# Reading a minibinder interface on PC4

The target, a transcriptional coactivator p15 (PC4) C-terminal domain-containing protein: MAEIKYDIIQRIAVLSQRPRGWERQLNLISWNGGEPKYDIRDWSPDGTRMGKGISLSAEELGVLKGILEEMEEITVPEEPDLPEE

The starting minibinder, 92 residues long: SYMSLAQAKRKMRKLLKRAQKKFRKVQRRLRRKGGKSPKLRNMLIDLALATGIAIAFLRAVEKLGDSEEEAQNFVDFVADFLDDVDAADDDD

Co-folded model of the target and the binder:
Amino acid sequence: MAEIKYDIIQRIAVLSQRPRGWERQLNLISWNGGEPKYDIRDWSPDGTRMGKGISLSAEELGVLKGILEEMEEITVPEEPDLPEE
Amino acid sequence: SYMSLAQAKRKMRKLLKRAQKKFRKVQRRLRRKGGKSPKLRNMLIDLALATGIAIAFLRAVEKLGDSEEEAQNFVDFVADFLDDVDAADDDD
Repeated sequence: MAEIKYDIIQRIAVLSQRPRGWERQLNLISWNGGEPKYDIRDWSPDGTRMGKGISLSAEELGVLKGILEEMEEITVPEEPDLPEE
Repeated sequence: SYMSLAQAKRKMRKLLKRAQKKFRKVQRRLRRKGGKSPKLRNMLIDLALATGIAIAFLRAVEKLGDSEEEAQNFVDFVADFLDDVDAADDDD
């Protein structure tokens, strides 16, 4: 009876590949018609099932972005993926 | 019931330390394999996210006055990420 309604307003990025074809994604999502929030969450391969996740305000996402940029040393360089961008 | 914001901050600081320590260990292992382990790379991505979200939470709690429910969700999310990394590591 309770149904979680969501609208993916913007698909922003795939962050990593997970077991069984799931993807960890960053999206802008409106939950139950609410103000859109930046959502980090696992999704099934066909995009129909939600996994675990967390929703961030725009301010929180901005802080996260800055932190990840400062933490460049924790990201291991991989030649094949990075040069294409 | 939800933990207090003070309790959530304390637990998140512990999780942050755990994430940073594990990141260094996984990074060294990935270097030993010449950067050619998709599993270890995914673990590093997860650890980077857990670290960043933990820091963002700690900064936001000081500024925004997050609810106890929201704080619990952040703590649970970071803990789950670290548990996933430990489970993947056990396959090695």

The site spans strands and helices. The target's strands present hydrophobic L15, I40, I54 and L56 alongside basic R18, R24 and K52. Its helical part offers nonpolar V63, L64, I67, L68, M71 and I74, with acidic E59 and E60 at one end.

All structures and binding changes here are computed predictions, not laboratory measurements. Every substitution is in the binder, and each mutant is built from and compared with the reference, the best design so far.

## 1. I45Q

Problem: I45, in binder helix 2, rests against target S16. What does glutamine do here?

Solution: It is predicted to be tolerated, and the reference stays. Q45 finds no lasting partner and binder D46 loses its salt bridge to target R24, but new packing on target K52, I54 and L64 may compensate.

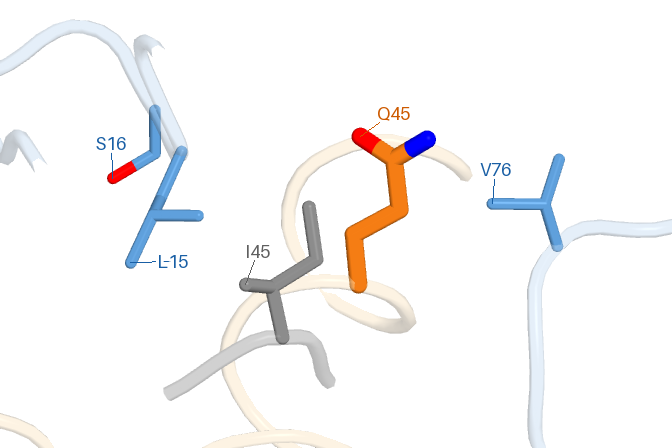
I45Q, with the old side chain gray, the new one orange, and target L15, S16 and V76 blue. Throughout, dashed lines are the polar contacts of just the one model drawn; a bond that most other predictions lack is treated as absent in the text.

## 2. F81W

Problem: F81, in binder helix 3, lies against target R24. How does a larger ring fare?

Solution: The calculation is indifferent, so F81 remains. Tryptophan also reaches target I40, a gain perhaps offset by binder D46 losing its bridge to target R24.

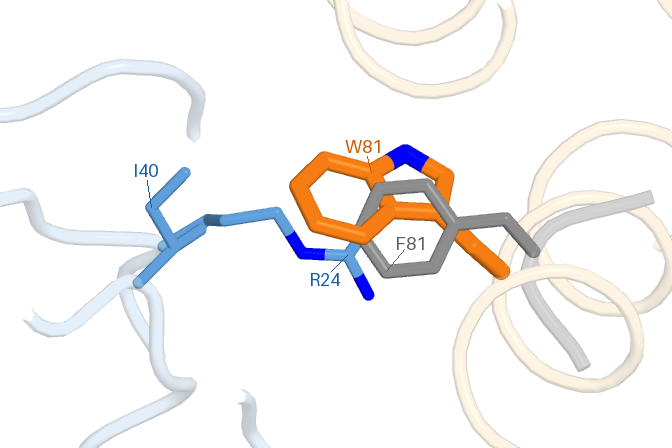
F81W beside target R24 and I40.

## 3. A56G

Problem: Binder A56, in helix 2, contacts target V63. What follows from removing its methyl group?

Solution: The loss is predicted to be tolerated, but is not carried forward. Glycine only grazes target V63 and I67, suggesting that the methyl contributes little.

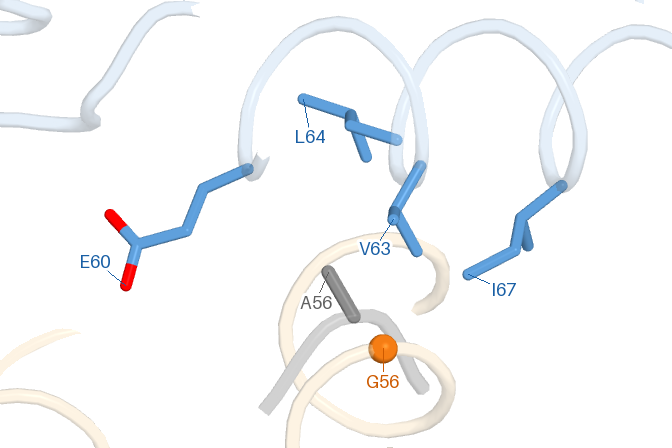
A56G with target E60, V63, L64 and I67.

## 4. F23K/D46V

Problem: F23, in binder helix 1, leans on target I74, while D46, in helix 2, forms salt bridges with target R18 and R24. What if both change?

Solution: The pair is strongly disfavored by the calculation and is dropped. The binder can no longer be placed reliably. Lost hydrophobic packing, lost charge pairing or both could be responsible.

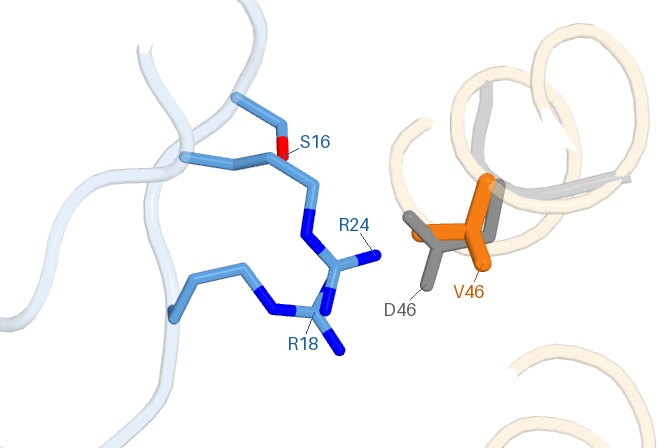
D46V near target S16, R18 and R24, with the mutant laid onto the reference's pose.

## 5. K63H

Problem: K63, in a binder loop, brushes target E59. Does histidine alter the picture?

Solution: The predicted effect is neutral, and K63 stays. Histidine makes the same glancing contact, so this position seems peripheral.

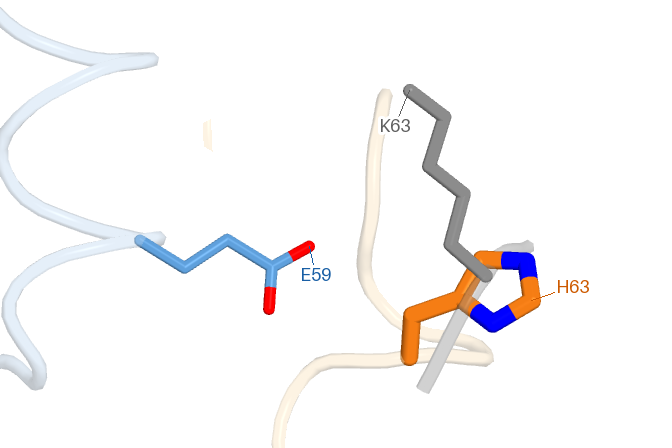
K63H next to target E59.

## 6. Q27K

Problem: Q27, in binder helix 1, hydrogen-bonds to the backbone of target E73. How does lysine compare?

Solution: Lysine is predicted to be tolerated, leaving the reference unchanged. It has no persistent partner, while binder L64 now meets target E60. The hydrogen bond appears dispensable.

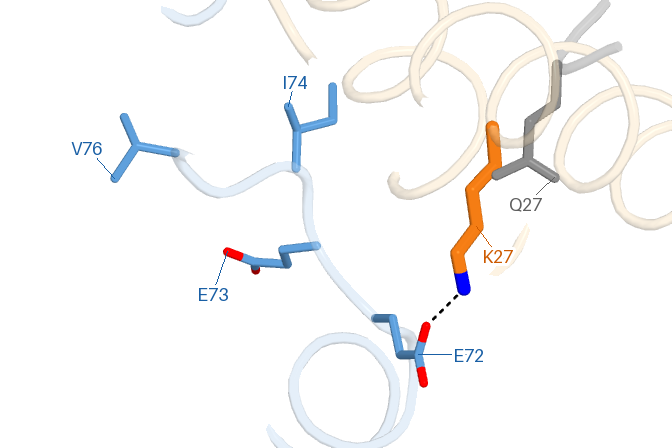
Q27K with target E72, E73, I74 and V76.

## 7. L49R/I55V

Problem: In binder helix 2, L49 sits against target L15 and I55 against target I67. What comes of charging the first and shortening the second?

Solution: This mutant is predicted to be severely damaging and is set aside. Its position on the target becomes uncertain. Arginine may be unwelcome between hydrophobic L15 and positive R24 of the target, but its effect cannot be separated from valine's.

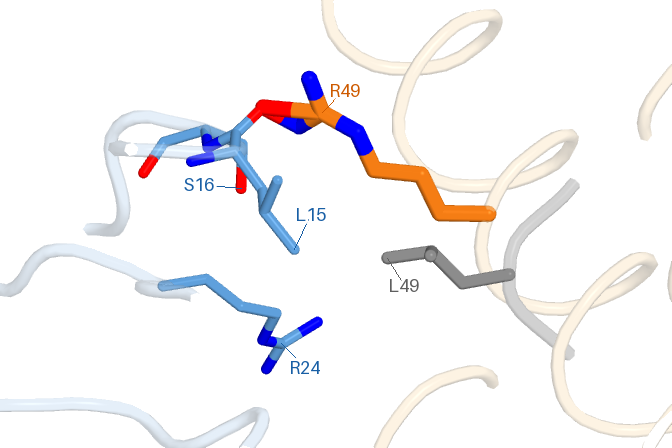
L49R among target L15, S16 and R24.

## 8. A60L

Problem: Binder A60, in helix 2, just reaches target E60. What happens with leucine?

Solution: Leucine is strongly favored by the calculation, and this mutant becomes the reference. Binder L60 lies across target E59, E60 and V63, and binder L64 also meets target E60. Leucine probably covers the valine and the glutamates' nonpolar stems, surface that alanine is too short to use.

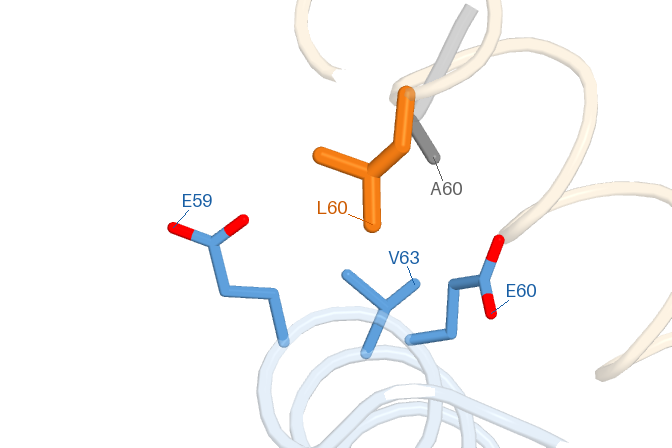
A60L facing target E59, E60 and V63.

## 9. F77W

Problem: F77, in binder helix 3, covers target I40, G53 and I54. How does tryptophan do there?

Solution: It is predicted to be damaging, so F77 is kept. The new ring retains target G53 and I54 but leaves target I40, while binder L49 picks up target I40 and L64. Phenylalanine probably matches this strand surface more closely.

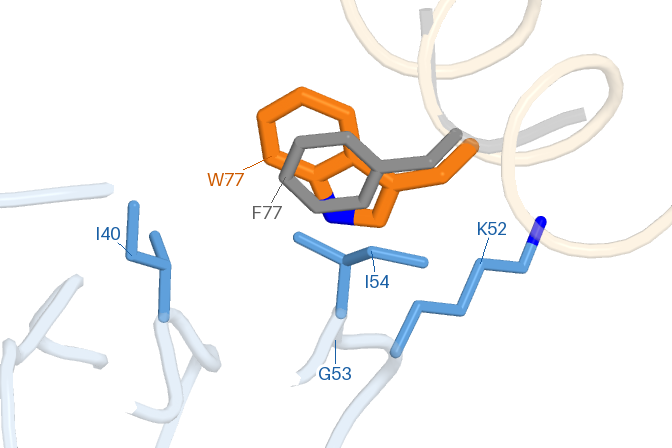
F77W over target I40, K52, G53 and I54.

## 10. D46S

Problem: Binder D46 pairs with target R18 and R24. What is the effect of a small, neutral, polar replacement?

Solution: Serine is heavily disfavored by the calculation, and D46 stays. S46 holds on to nothing in the target, which suggests that these arginines call for negative charge beyond mere polarity.

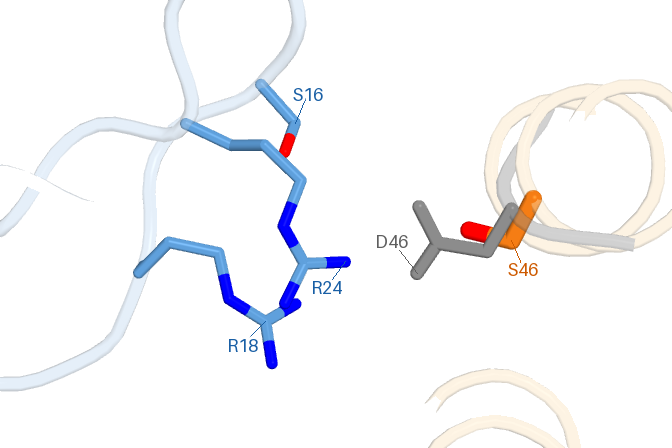
D46S with target S16, R18 and R24.

## 11. F81I

Problem: Binder F81 still lies against target R24. What does trading its ring for a branched chain do?

Solution: The trade is predicted to be advantageous, and F81I joins A60L in the reference. I81 only skims target R24, but other contacts shift. Binder D46 gains a hydrogen bond to target S16 while losing target R18, binder I53 reaches target I54, and binder F77 reaches target K52. Removing the ring may let the neighbors settle differently.

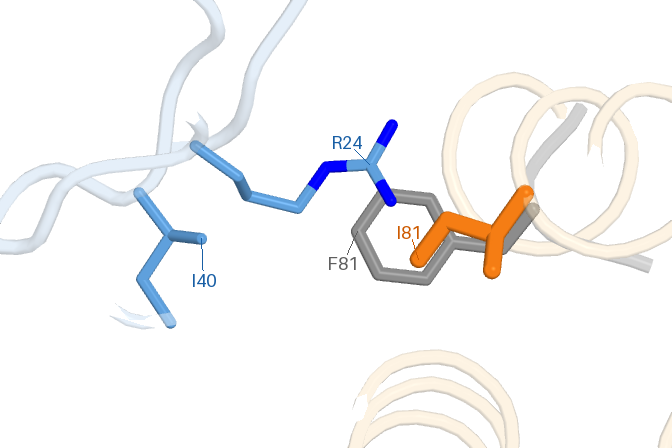
F81I alongside target R24 and I40.

## 12. F74L

Problem: F74, in binder helix 3, spans target I54 and L56. What does leucine bring?

Solution: The mutant is disfavored by the calculation and is not kept. Leucine touches target I54 alone, apparently lacking the reach to cover the whole hydrophobic patch.

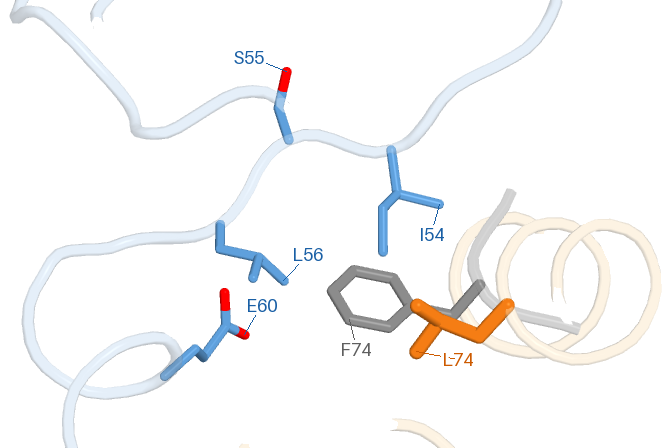
F74L with target I54, S55, L56 and E60.

## 13. T51Y/I81W

Problem: Binder T51, in helix 2, contacts target M71, and binder I81 skims target R24. How do aromatics at both positions fare?

Solution: Together they are predicted to be damaging, and the reference stands. Y51 meets target I67 instead of M71, and W81 covers target R24 and I40. Binder I53 loses target I54, and binder F77 loses target I40 and K52. The added bulk may disturb neighboring packing, though neither substitution can be blamed alone.

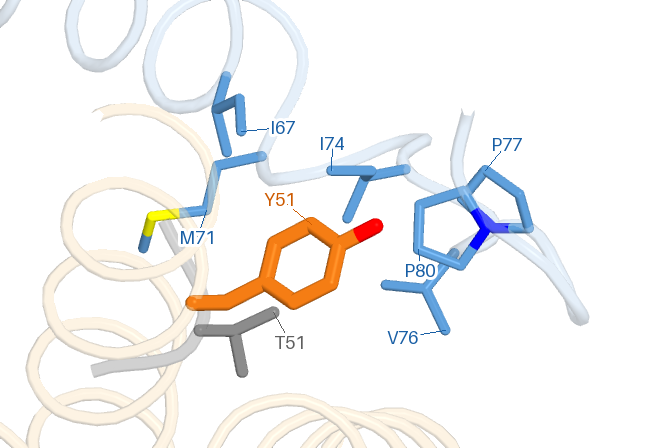
T51Y near target I67, M71 and I74.

## 14. I81M

Problem: Binder I81 makes only light contact with target R24. What about flexible methionine?

Solution: The calculation shows no preference, so I81 remains. Methionine rests more fully on target R24, and binder D46 regains target R18, but binder D84 loses its bridge to target R24. Either nonaromatic chain seems to suit the position.

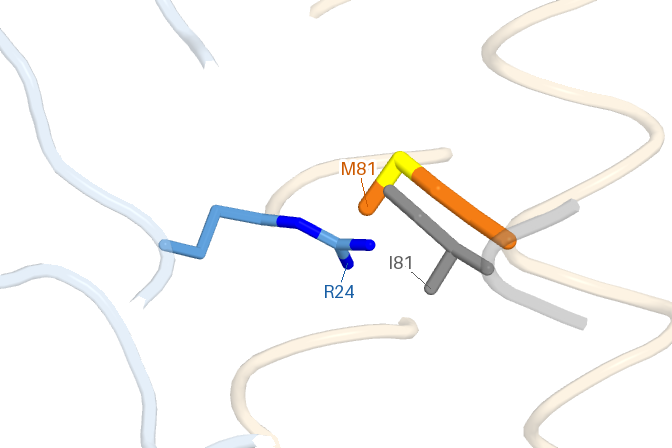
I81M beside target R24.

## 15. G52M

Problem: G52, in binder helix 2, lightly touches target L64, I67 and L68. What happens when it acquires a hydrophobic side chain?

Solution: Methionine is predicted to be very damaging, and glycine is retained. M52 contacts target I67 and L68, but binder T51 loses target M71 and binder I53 loses target L64. Glycine probably permits a close approach of the helices that methionine obstructs.

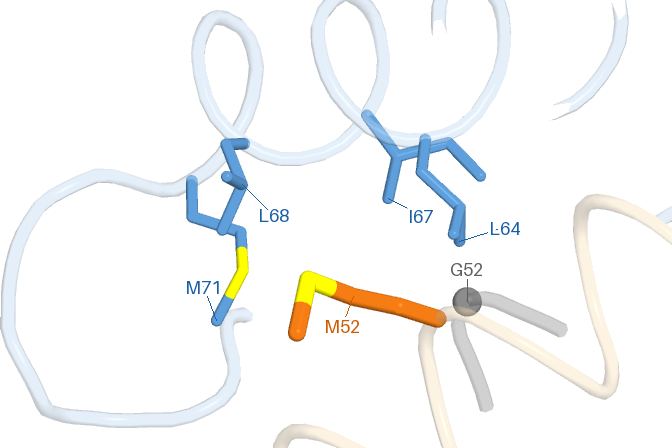
G52M facing target L64, I67, L68 and M71.

## 16. A56L/D66M

Problem: Binder A56 now only grazes target V63, L64 and I67, and D66, in a binder loop, has no regular target partner. What results from leucine and methionine?

Solution: The pair is favored by the calculation, and both enter the reference. Binder L56 nestles against target L56 and V63, binder D80 meets target K52, and binder M66 stays unengaged. Added hydrophobic packing is a plausible cause, but removing a negative charge that initially lies near target E60 could also help. The two effects are not isolated.

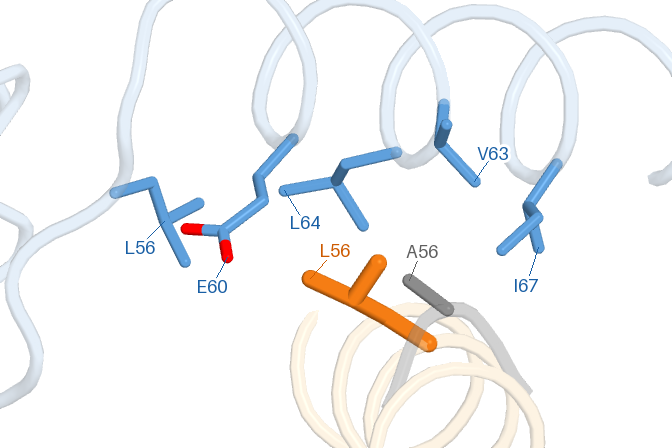
A56L with target L56, E60, V63, L64 and I67.

## 17. D46R

Problem: Binder D46 now hydrogen-bonds to target S16 and bridges to target R24. What does reversing its charge do?

Solution: Reversal is sharply disfavored by the calculation and is discarded. R46 finds no stable partner, binder N42 loses target Q17, and binder L49 loses target L15. Repulsion from the target's arginines likely adds to the cost of the missing carboxylate.

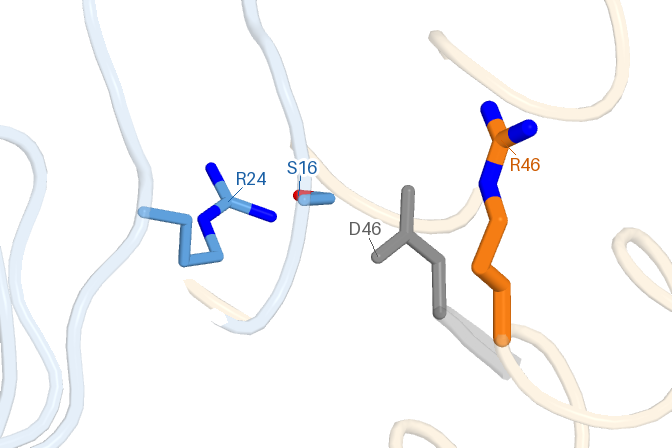
D46R near target S16 and R24.

## 18. N42Q

Problem: N42, in binder helix 2, touches target Q17 and hydrogen-bonds to its backbone. How does a longer amide behave?

Solution: It is predicted to be tolerated, without displacing N42. Glutamine moves its packing and hydrogen bond to target S16, apparently an even exchange, although binder L49 loses target L15.

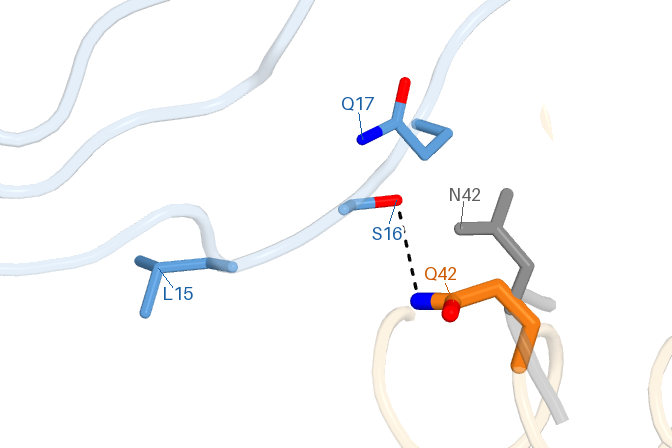
N42Q along target L15, S16 and Q17.

## 19. T51V

Problem: Binder T51 rests on target M71. What if a methyl replaces its hydroxyl?

Solution: The calculation rates the two alike, and T51 stays. Valine keeps the contact with target M71, suggesting that shape matters more here than the hydroxyl.

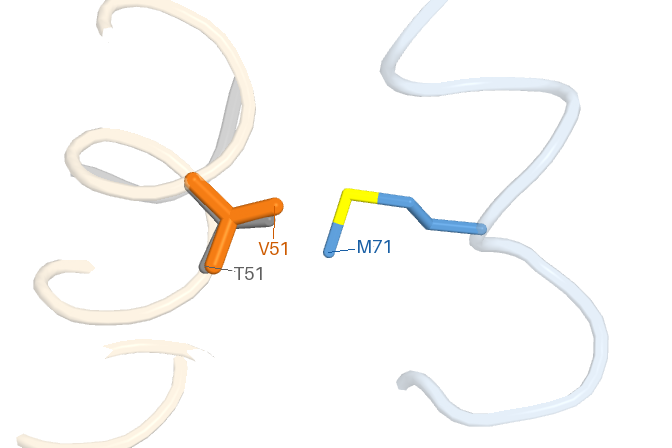
T51V next to target M71.

## What this target wants from a binder

The best design overall carries A56L/A60L/D66M/F81I. It is strongly favored over the start by the calculation, and its interface is predicted with confidence.

Its sequence: SYMSLAQAKRKMRKLLKRAQKKFRKVQRRLRRKGGKSPKLRNMLIDLALATGIAILFLRLVEKLGMSEEEAQNFVDFVADILDDVDAADDDD

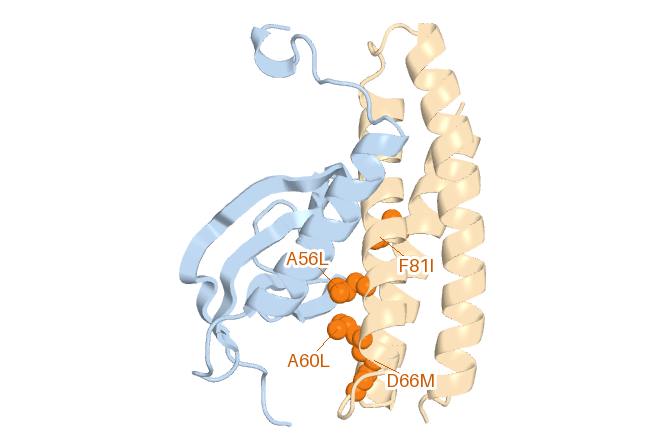
The final complex, with the target pale blue, the binder pale orange, and side chains that differ from the start as orange spheres.

Against the target's strands, the predictions favor aspartate at binder position 46, within reach of target R18 or R24. They prefer phenylalanine to leucine at binder 74, over target I54 and L56, and to tryptophan at binder 77, over target I40, G53 and I54. At binder 81, isoleucine or methionine suits better than a ring.

Against the target's helical face, they favor glycine at binder 52 and leucine at 60, which covers the surface around target E60. Leucine at binder 56 is favored in company with M66, and compact threonine or valine serves at 51. Binder positions 27, 42, 45 and 63 accept the replacements tried.

The predictions argue against removing or reversing the charge at binder 46 and against crowding position 52. Less certainly, since the evidence comes from paired substitutions, they favor keeping binder F23, L49 and I55 as they are, hydrophobic and full-sized.